Client: My target is an auxin-binding protein from Pseudomonadota, possibly just one domain of it: MNSENMTVDVSPEQKSTWGNFVVRLDHGTDTLPLNKMHKCTIEIVDKEGNPVDGAMIMVDGGMPAHGHGLPTVPKVTKNLGSGKYLVEGIKFSMPGMWQLTFHIHVNDEKDVVIFNFKV

The starting binder is a nanobody, numbered sequentially along its chain: QVQLVESGGGLVQAGGTLKLSCAASGSIEGIYEMAWYRQAPGKQRELVASILQYGSTFYADSVKGRFTISKDNAENTLYLRMNSLKPEDTAVYYCKAEAILRRIVYSYWGQGTQVTVSS

Co-folded model of the target and the binder:
């Protein structure tokens, strides 16, 4: 939970919008690179904490304040097993607040999770 | 409430081009995905293409390379440019919008526009 002021929630762990999943995102570094291609890992677990394998995941992202997308086409490139997926092609091209959204499809279920980044 | 009105369908010979439009109006805040679906006689409705909040696009394999989805945010209009049309593209094409407001997902459908591709 963010503070009661204008703080944006930048937690690397987020509950999906319909509540079907909890997703953790790991960049592998403490500092997000500005204007540099990078990747991350996401881990998807269900309500019971079981890893979610076999998800089809669509990646979207952009700057909410500017209404434009990423300069790249990020996507899941590898299923790492145990609910983990490699996401490549991420580039935050300017300073500011960015979002990545993951549209998760599993067994005819659809959900969305949103991550915020201060770059 | 979101209202979706499709246009641009018609009869075209194989190899031809059509551009479908879907005008969105009403309470369009919170739309995170717009898509084109199609339904041929005797078949299930299928996804053709989608465009996400920040511009990421996805295509069914059967249309990849031939169809282009786009949107005009100023006019709140979704487009589908269809090149190299084949008889198997004959179907009613439907516009779909999905919105999320306060963690509730809303789906809206247009009434459809007929596309007929002759040999």

Where does it sit?

Consultant: The poses and binding effects here all come from structure-based prediction rather than measurement. The site is mostly strands, with a few loop residues. The binder's CDR2 lies along target Met58 to Pro64. Binder Glu33 in CDR1 and Glu98 in CDR3 form salt bridges with target Lys110, and CDR3 also reaches the target loop bearing Thr17 and Trp18.

Client: Would changing the binder's valine 105 to glutamine mature affinity?

Consultant: No, predicted affinity stays flat. Val105 in CDR3 rests against target Trp18. Glutamine keeps that contact and adds a hydrogen bond to it, perhaps only repaying the cost of taking an amide out of water. The starting design remains the parent sequence.

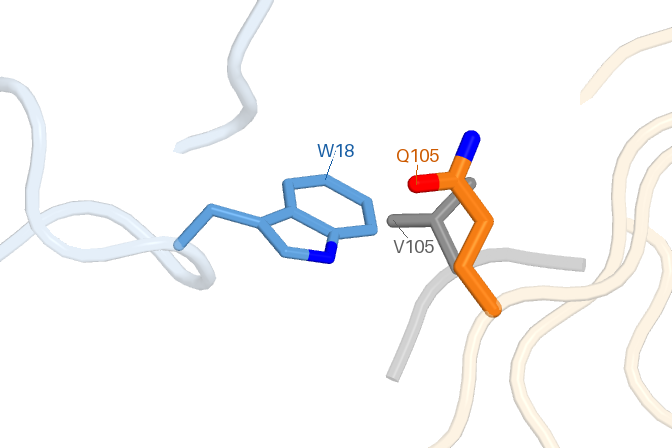
Valine 105 to glutamine beside target Trp18, with the old side chain gray, the new one orange and target residues blue. Each close-up shows one of several predicted models, with close polar atoms joined by dashes; only those that persist from model to model count as bonds in the text.

Client: What is the expected outcome of combining tyrosine 54 to valine, serine 56 to asparagine, glutamate 98 to glutamine and valine 105 to isoleucine?

Consultant: Probably greatly diminished binding, and the mutant has no reliable pose. In the parent sequence, Tyr54 lies over target Asp60 to Gly62, Pro64 and Gly69 and hydrogen-bonds to Gln99, while Ser56 bonds to target Asp60 and the Val59 backbone. Both side chains change, and the charge facing target Lys110 at position 98 goes too, so no single substitution can be blamed.

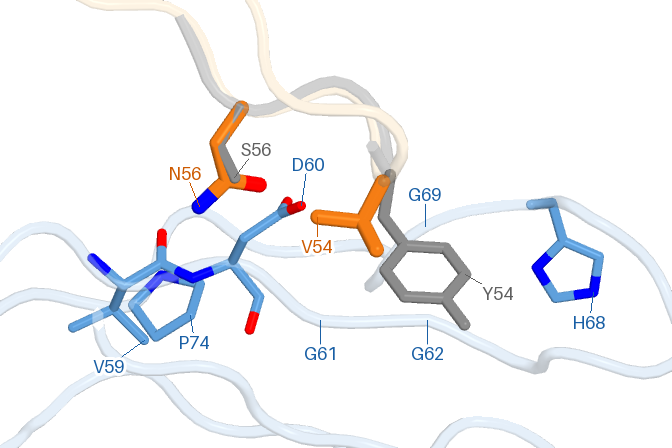
Tyrosine 54 to valine and serine 56 to asparagine, laid onto the earlier pose near target Val59 to Gly62.

Client: Do glutamate 33 to alanine, glutamine 53 to asparagine, serine 56 to arginine and phenylalanine 58 to valine together weaken the interaction?

Consultant: Yes, it is predicted to weaken, and the pose becomes uncertain. Alanine cannot form Glu33's salt bridge with target Lys110, valine offers target Met58 less surface than Phe58, and arginine is much bulkier than Ser56. Gln53 bonds to target Asp60 through backbone, which asparagine could in principle preserve. The effects cannot be separated.

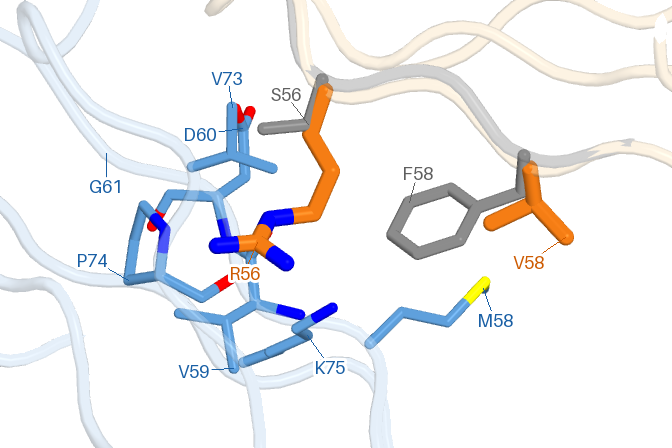
Serine 56 to arginine and phenylalanine 58 to valine, laid onto the earlier pose near target Met58 to Gly61.

Client: Is the interaction likely to be reinforced by tyrosine 54 to aspartate alone?

Consultant: No, it is likely to be severely undermined, with no dependable pose. Target Gly61 and Gly62 have no side chains, leaving backbone against which a flat ring can lie. Aspartate presumably loses that cover and brings a negative charge near target Asp60.

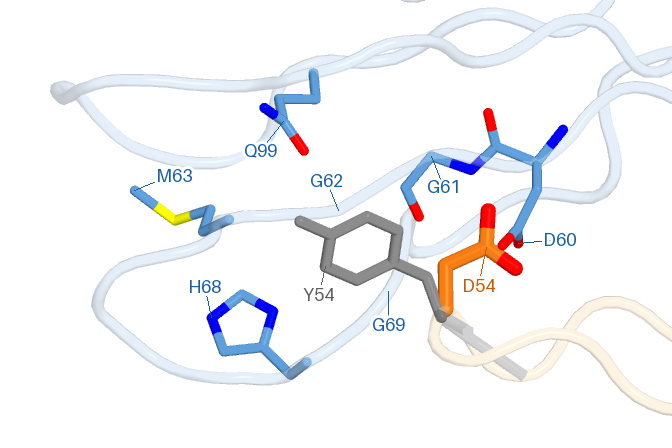
Tyrosine 54 to aspartate, laid onto the earlier pose near target Asp60 to Met63 and Gln99.

Client: Would leucine 52 to phenylalanine count as affinity-maturing?

Consultant: Yes, it matures predicted affinity by a large margin. Leu52 in CDR2 contacts target Asp60 and His103. Phenylalanine keeps both and also reaches target Met58, whose flexible, sulfur-bearing side chain suits an aromatic ring. The ring probably fills space that leucine leaves open. This mutant becomes the parent sequence.

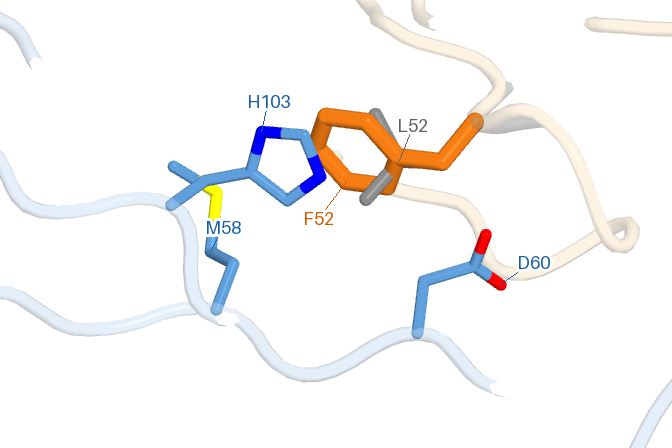
Leucine 52 to phenylalanine among target Met58, Asp60 and His103.

Client: What should I expect from tyrosine 54 to glutamate?

Consultant: Probably much poorer binding, with no settled pose. In this parent sequence, Tyr54 covers target Asp60 through Pro64 and still bonds to Gln99. Glutamate reaches further than aspartate, but has the same charge and no ring, so length alone seems no remedy.

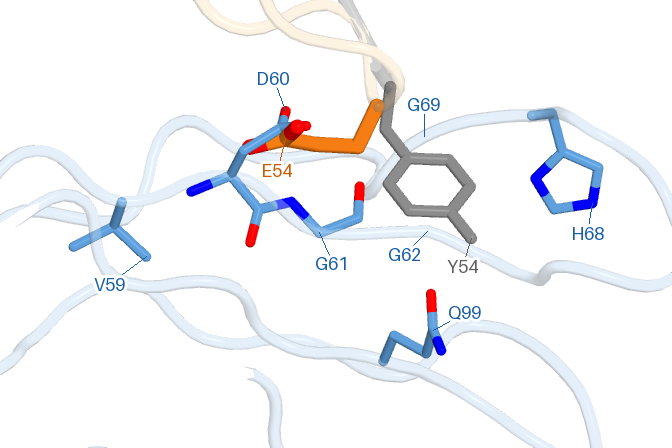
Tyrosine 54 to glutamate, laid onto the earlier pose near target Val59 to Gly62 and Gln99.

Client: Does tyrosine 54 to glycine weaken the interaction?

Consultant: Yes, sharply, according to the prediction, and no trustworthy pose emerges. Glycine adds no charge, yet gives up the side-chain packing on target Asp60 to Pro64 and the bond to Gln99. That suggests losing tyrosine is damaging even without charge repulsion.

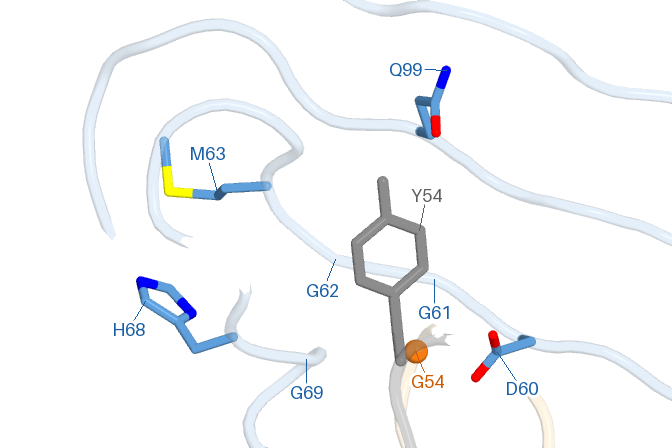
Tyrosine 54 to glycine, laid onto the earlier pose near target Asp60 to Met63 and Gln99.

Client: With Phe52 present, is valine 105 to glutamine likely to reinforce the interaction?

Consultant: No, it is likely left as is. Valine here touches target Thr17 and Trp18. Glutamine hydrogen-bonds to Thr17 and stays against Trp18, while binder Tyr37 gains a hydrogen bond to target Lys110. Extra bonds need not add up to an advantage, and the parent sequence keeps valine.

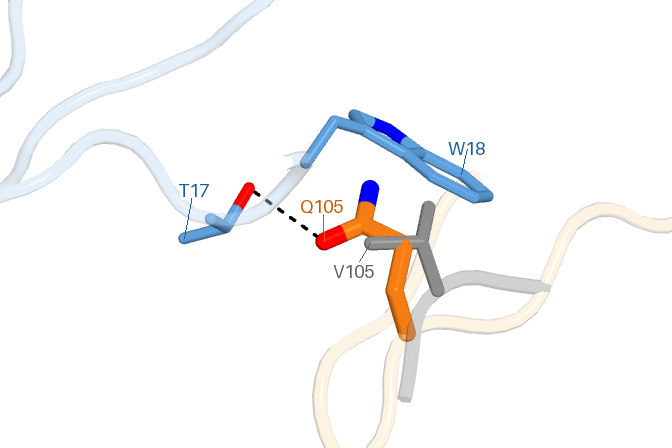
Valine 105 to glutamine beside target Thr17 and Trp18.

Client: Would tyrosine 106 to phenylalanine mature affinity?

Consultant: No, computed affinity is about level. Neither residue at this CDR3 position makes lasting contact with the target, so the hydroxyl appears dispensable. The parent sequence is unchanged.

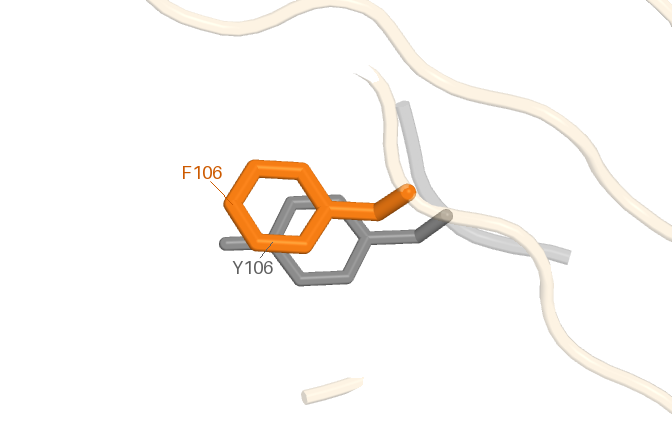
Tyrosine 106 to phenylalanine, with no target residue close enough to be drawn.

Client: What is the expected outcome of phenylalanine 52 to tryptophan?

Consultant: Probably a steep drop in binding. Tryptophan touches the same target residues, Met58, Asp60 and His103, so the contacts do not explain it. One inference is that the space suits a single ring, with leucine underfilling it and tryptophan fitting awkwardly.

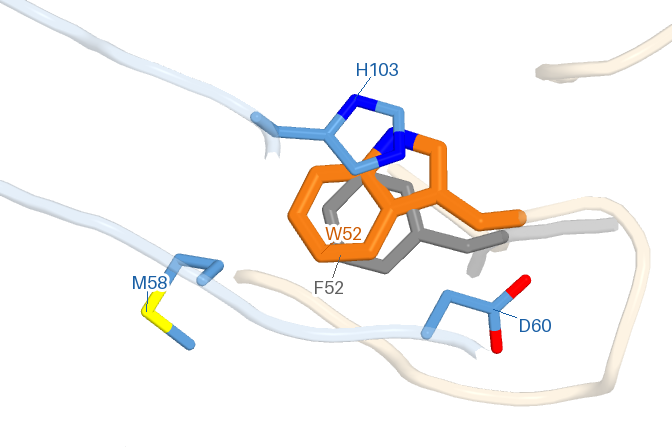
Phenylalanine 52 to tryptophan among target Met58, Asp60 and His103.

Client: Does serine 56 to tyrosine weaken the interaction?

Consultant: Yes, the modelled interaction is far weaker and the pose is in doubt. Ser56 sits against target Asp60, bonding to it through both side chain and backbone, and also bonds to the target's Val59 backbone. Tyrosine's hydroxyl lies beyond a bulky ring and probably cannot reproduce that close arrangement.

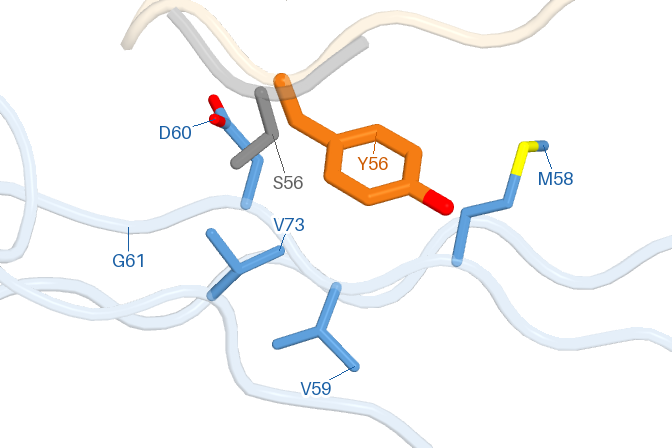
Serine 56 to tyrosine near target Met58 to Gly61 and Val73.

Client: Is tyrosine 54 to asparagine likely to reinforce the interaction?

Consultant: No, it is likely to undermine it badly, leaving no convincing pose. Asparagine is neutral and can form hydrogen bonds, but is probably too short to cover the target's glycines and reach Gln99 as tyrosine does.

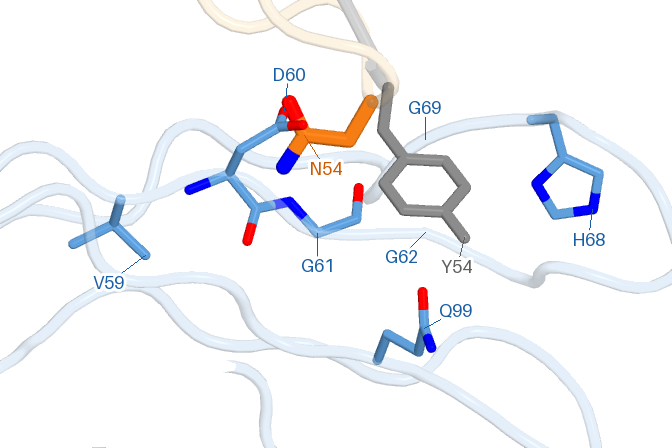
Tyrosine 54 to asparagine, laid onto the earlier pose near target Val59 to Gly62 and Gln99.

Client: Would phenylalanine 58 to serine be an affinity-maturing change?

Consultant: No, it erodes predicted affinity. Binder Phe58 leans on target Met56 and Met58, whereas serine touches only Met58. A small polar side chain presumably leaves this hydrophobic patch poorly covered.

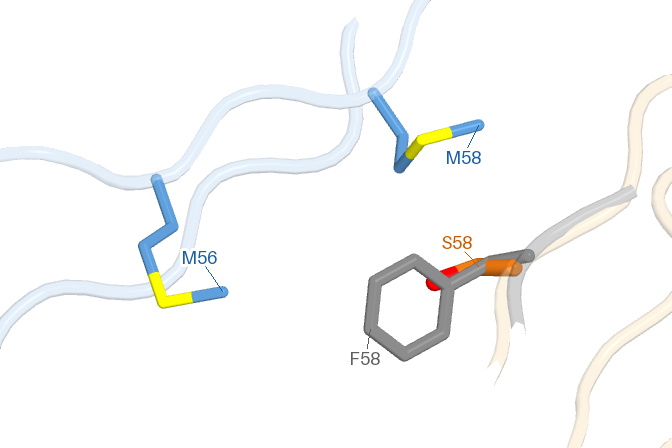
Phenylalanine 58 to serine beside target Met56 and Met58.

Client: What binding outcome is expected for tyrosine 54 to proline?

Consultant: Probably heavily diminished binding, without a credible pose. Proline lacks the aromatic face that lies on target Asp60 to Pro64 and the hydroxyl for Gln99. It also restricts the backbone and has no amide hydrogen, which may disturb the backbone bonding to Asp60.

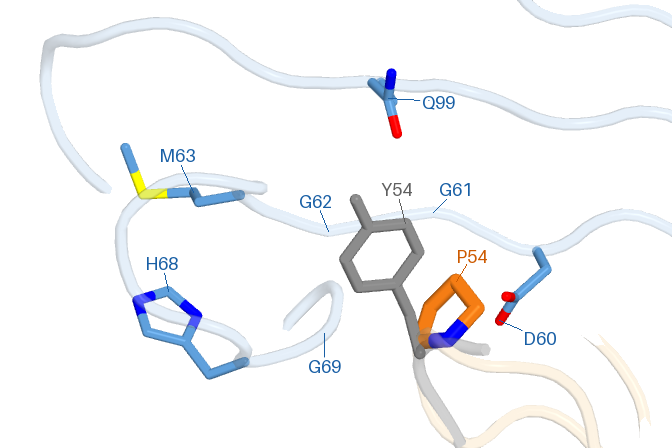
Tyrosine 54 to proline, laid onto the earlier pose near target Asp60 to Met63 and Gln99.

Client: Does glutamate 98 to isoleucine weaken the interaction?

Consultant: Yes, the prediction is weaker. Glu98 pairs with target Lys110, while isoleucine finds no steady partner. The lost salt bridge is the likely cause, although the cost is smaller than that of replacing Tyr54.

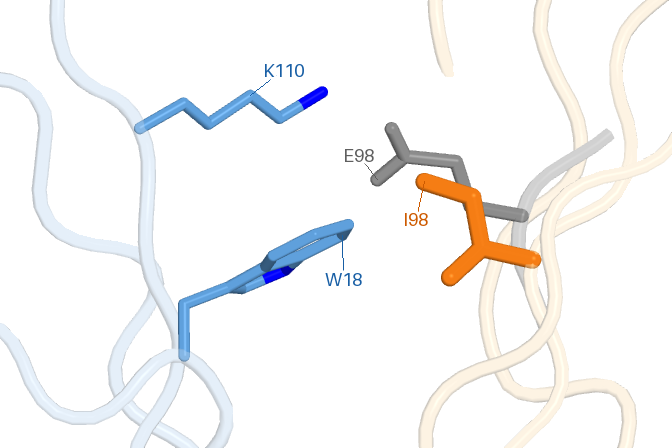
Glutamate 98 to isoleucine near target Trp18 and Lys110.

Client: Are tyrosine 32 to glutamine, valine 105 to glutamine, tyrosine 106 to phenylalanine and serine 107 to alanine together likely to reinforce the interaction?

Consultant: Yes, it is likely reinforced, and this mutant becomes the parent sequence. Tyr32 in CDR1 rests on target His103 and Val112, whereas glutamine only grazes Thr101, His103 and Ile114. Binder Ile100 now reaches Val112. Gln105 trades valine's contact with target Thr17 for a hydrogen bond to Trp18, and positions 106 and 107 make no steady contact before or after. The substitutions at 105 and 106 are each neutral alone, so the gain may come from 32, 107 or the combination.

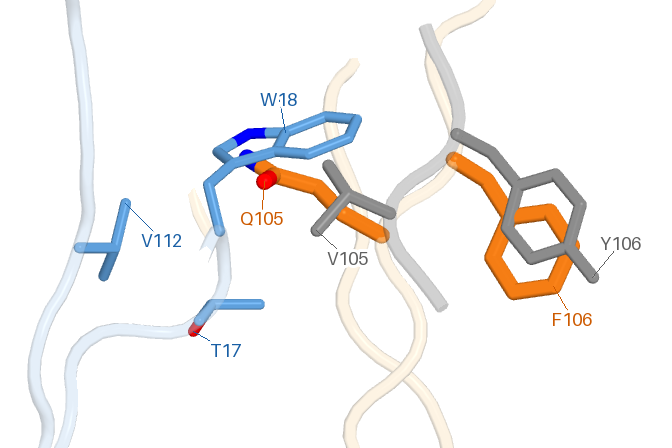
Valine 105 to glutamine and tyrosine 106 to phenylalanine, with target Thr17, Trp18 and Val112.

Client: Would isoleucine 100 to leucine mature affinity?

Consultant: Yes, predicted affinity improves, and the substitution is carried forward. Ile100 in CDR3 contacts target Thr17 and Val112, and leucine keeps only Thr17. Around it, however, binder Glu98 now packs against target Lys110, Ala107 meets target Trp18, and Gln105 shifts its hydrogen bond from Trp18 to Thr17. Moving the side chain's branch away from the backbone may let the whole loop settle better.

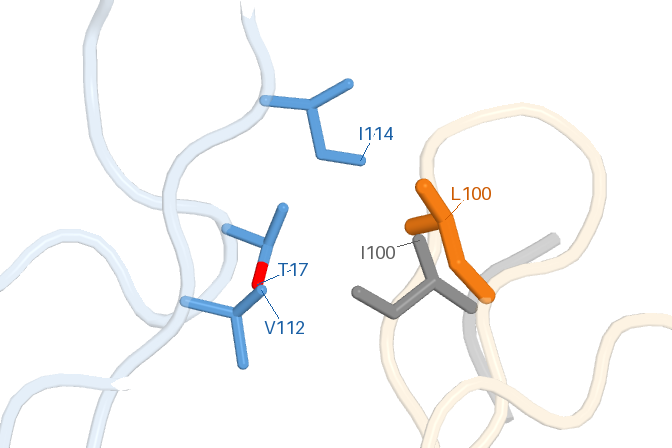
Isoleucine 100 to leucine near target Thr17, Val112 and Ile114.

Client: Which design comes out best overall?

Consultant: That last mutant, with this sequence: QVQLVESGGGLVQAGGTLKLSCAASGSIEGIQEMAWYRQAPGKQRELVASIFQYGSTFYADSVKGRFTISKDNAENTLYLRMNSLKPEDTAVYYCKAEALLRRIQFAYWGQGTQVTVSS

It differs from the start at Gln32, Phe52, Leu100, Gln105, Phe106 and Ala107. It is predicted to bind far better, with a confidently modelled interface.

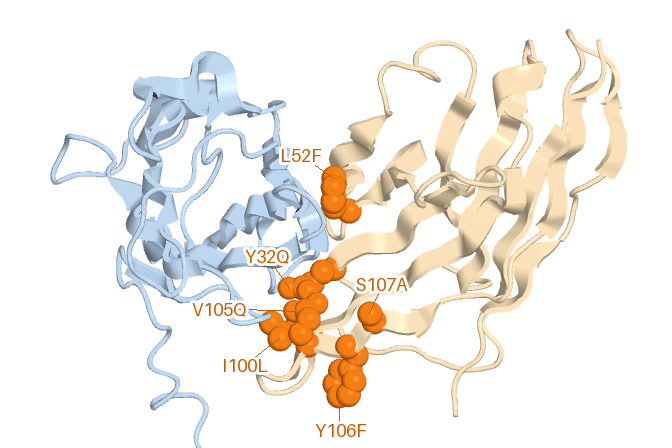
The final complex, with the target pale blue, the binder pale orange and side chains that differ from the start as orange spheres.

Client: So what does this target want from a binder?

Consultant: Above all, the predictions favor a CDR2 fitted closely around target Asp60, with backbone hydrogen bonds from binder positions 53, 54 and 56. They favor tyrosine at 54 to cover the target's glycines and bond to Gln99, a small serine at 56, and phenylalanines at 52 and 58 against the target's methionines.

They also favor glutamate at binder position 98 facing target Lys110. Glu33 shares that partner, though its contribution is never isolated. Near target Thr17 and Trp18, leucine is preferred to isoleucine at 100, while 105 accepts valine or glutamine and 106 either tyrosine or phenylalanine.

The changes to avoid, on these predictions, are small or acidic replacements for Tyr54, a bulky residue at 56, tryptophan at 52, serine at 58 and an uncharged hydrophobic residue at 98.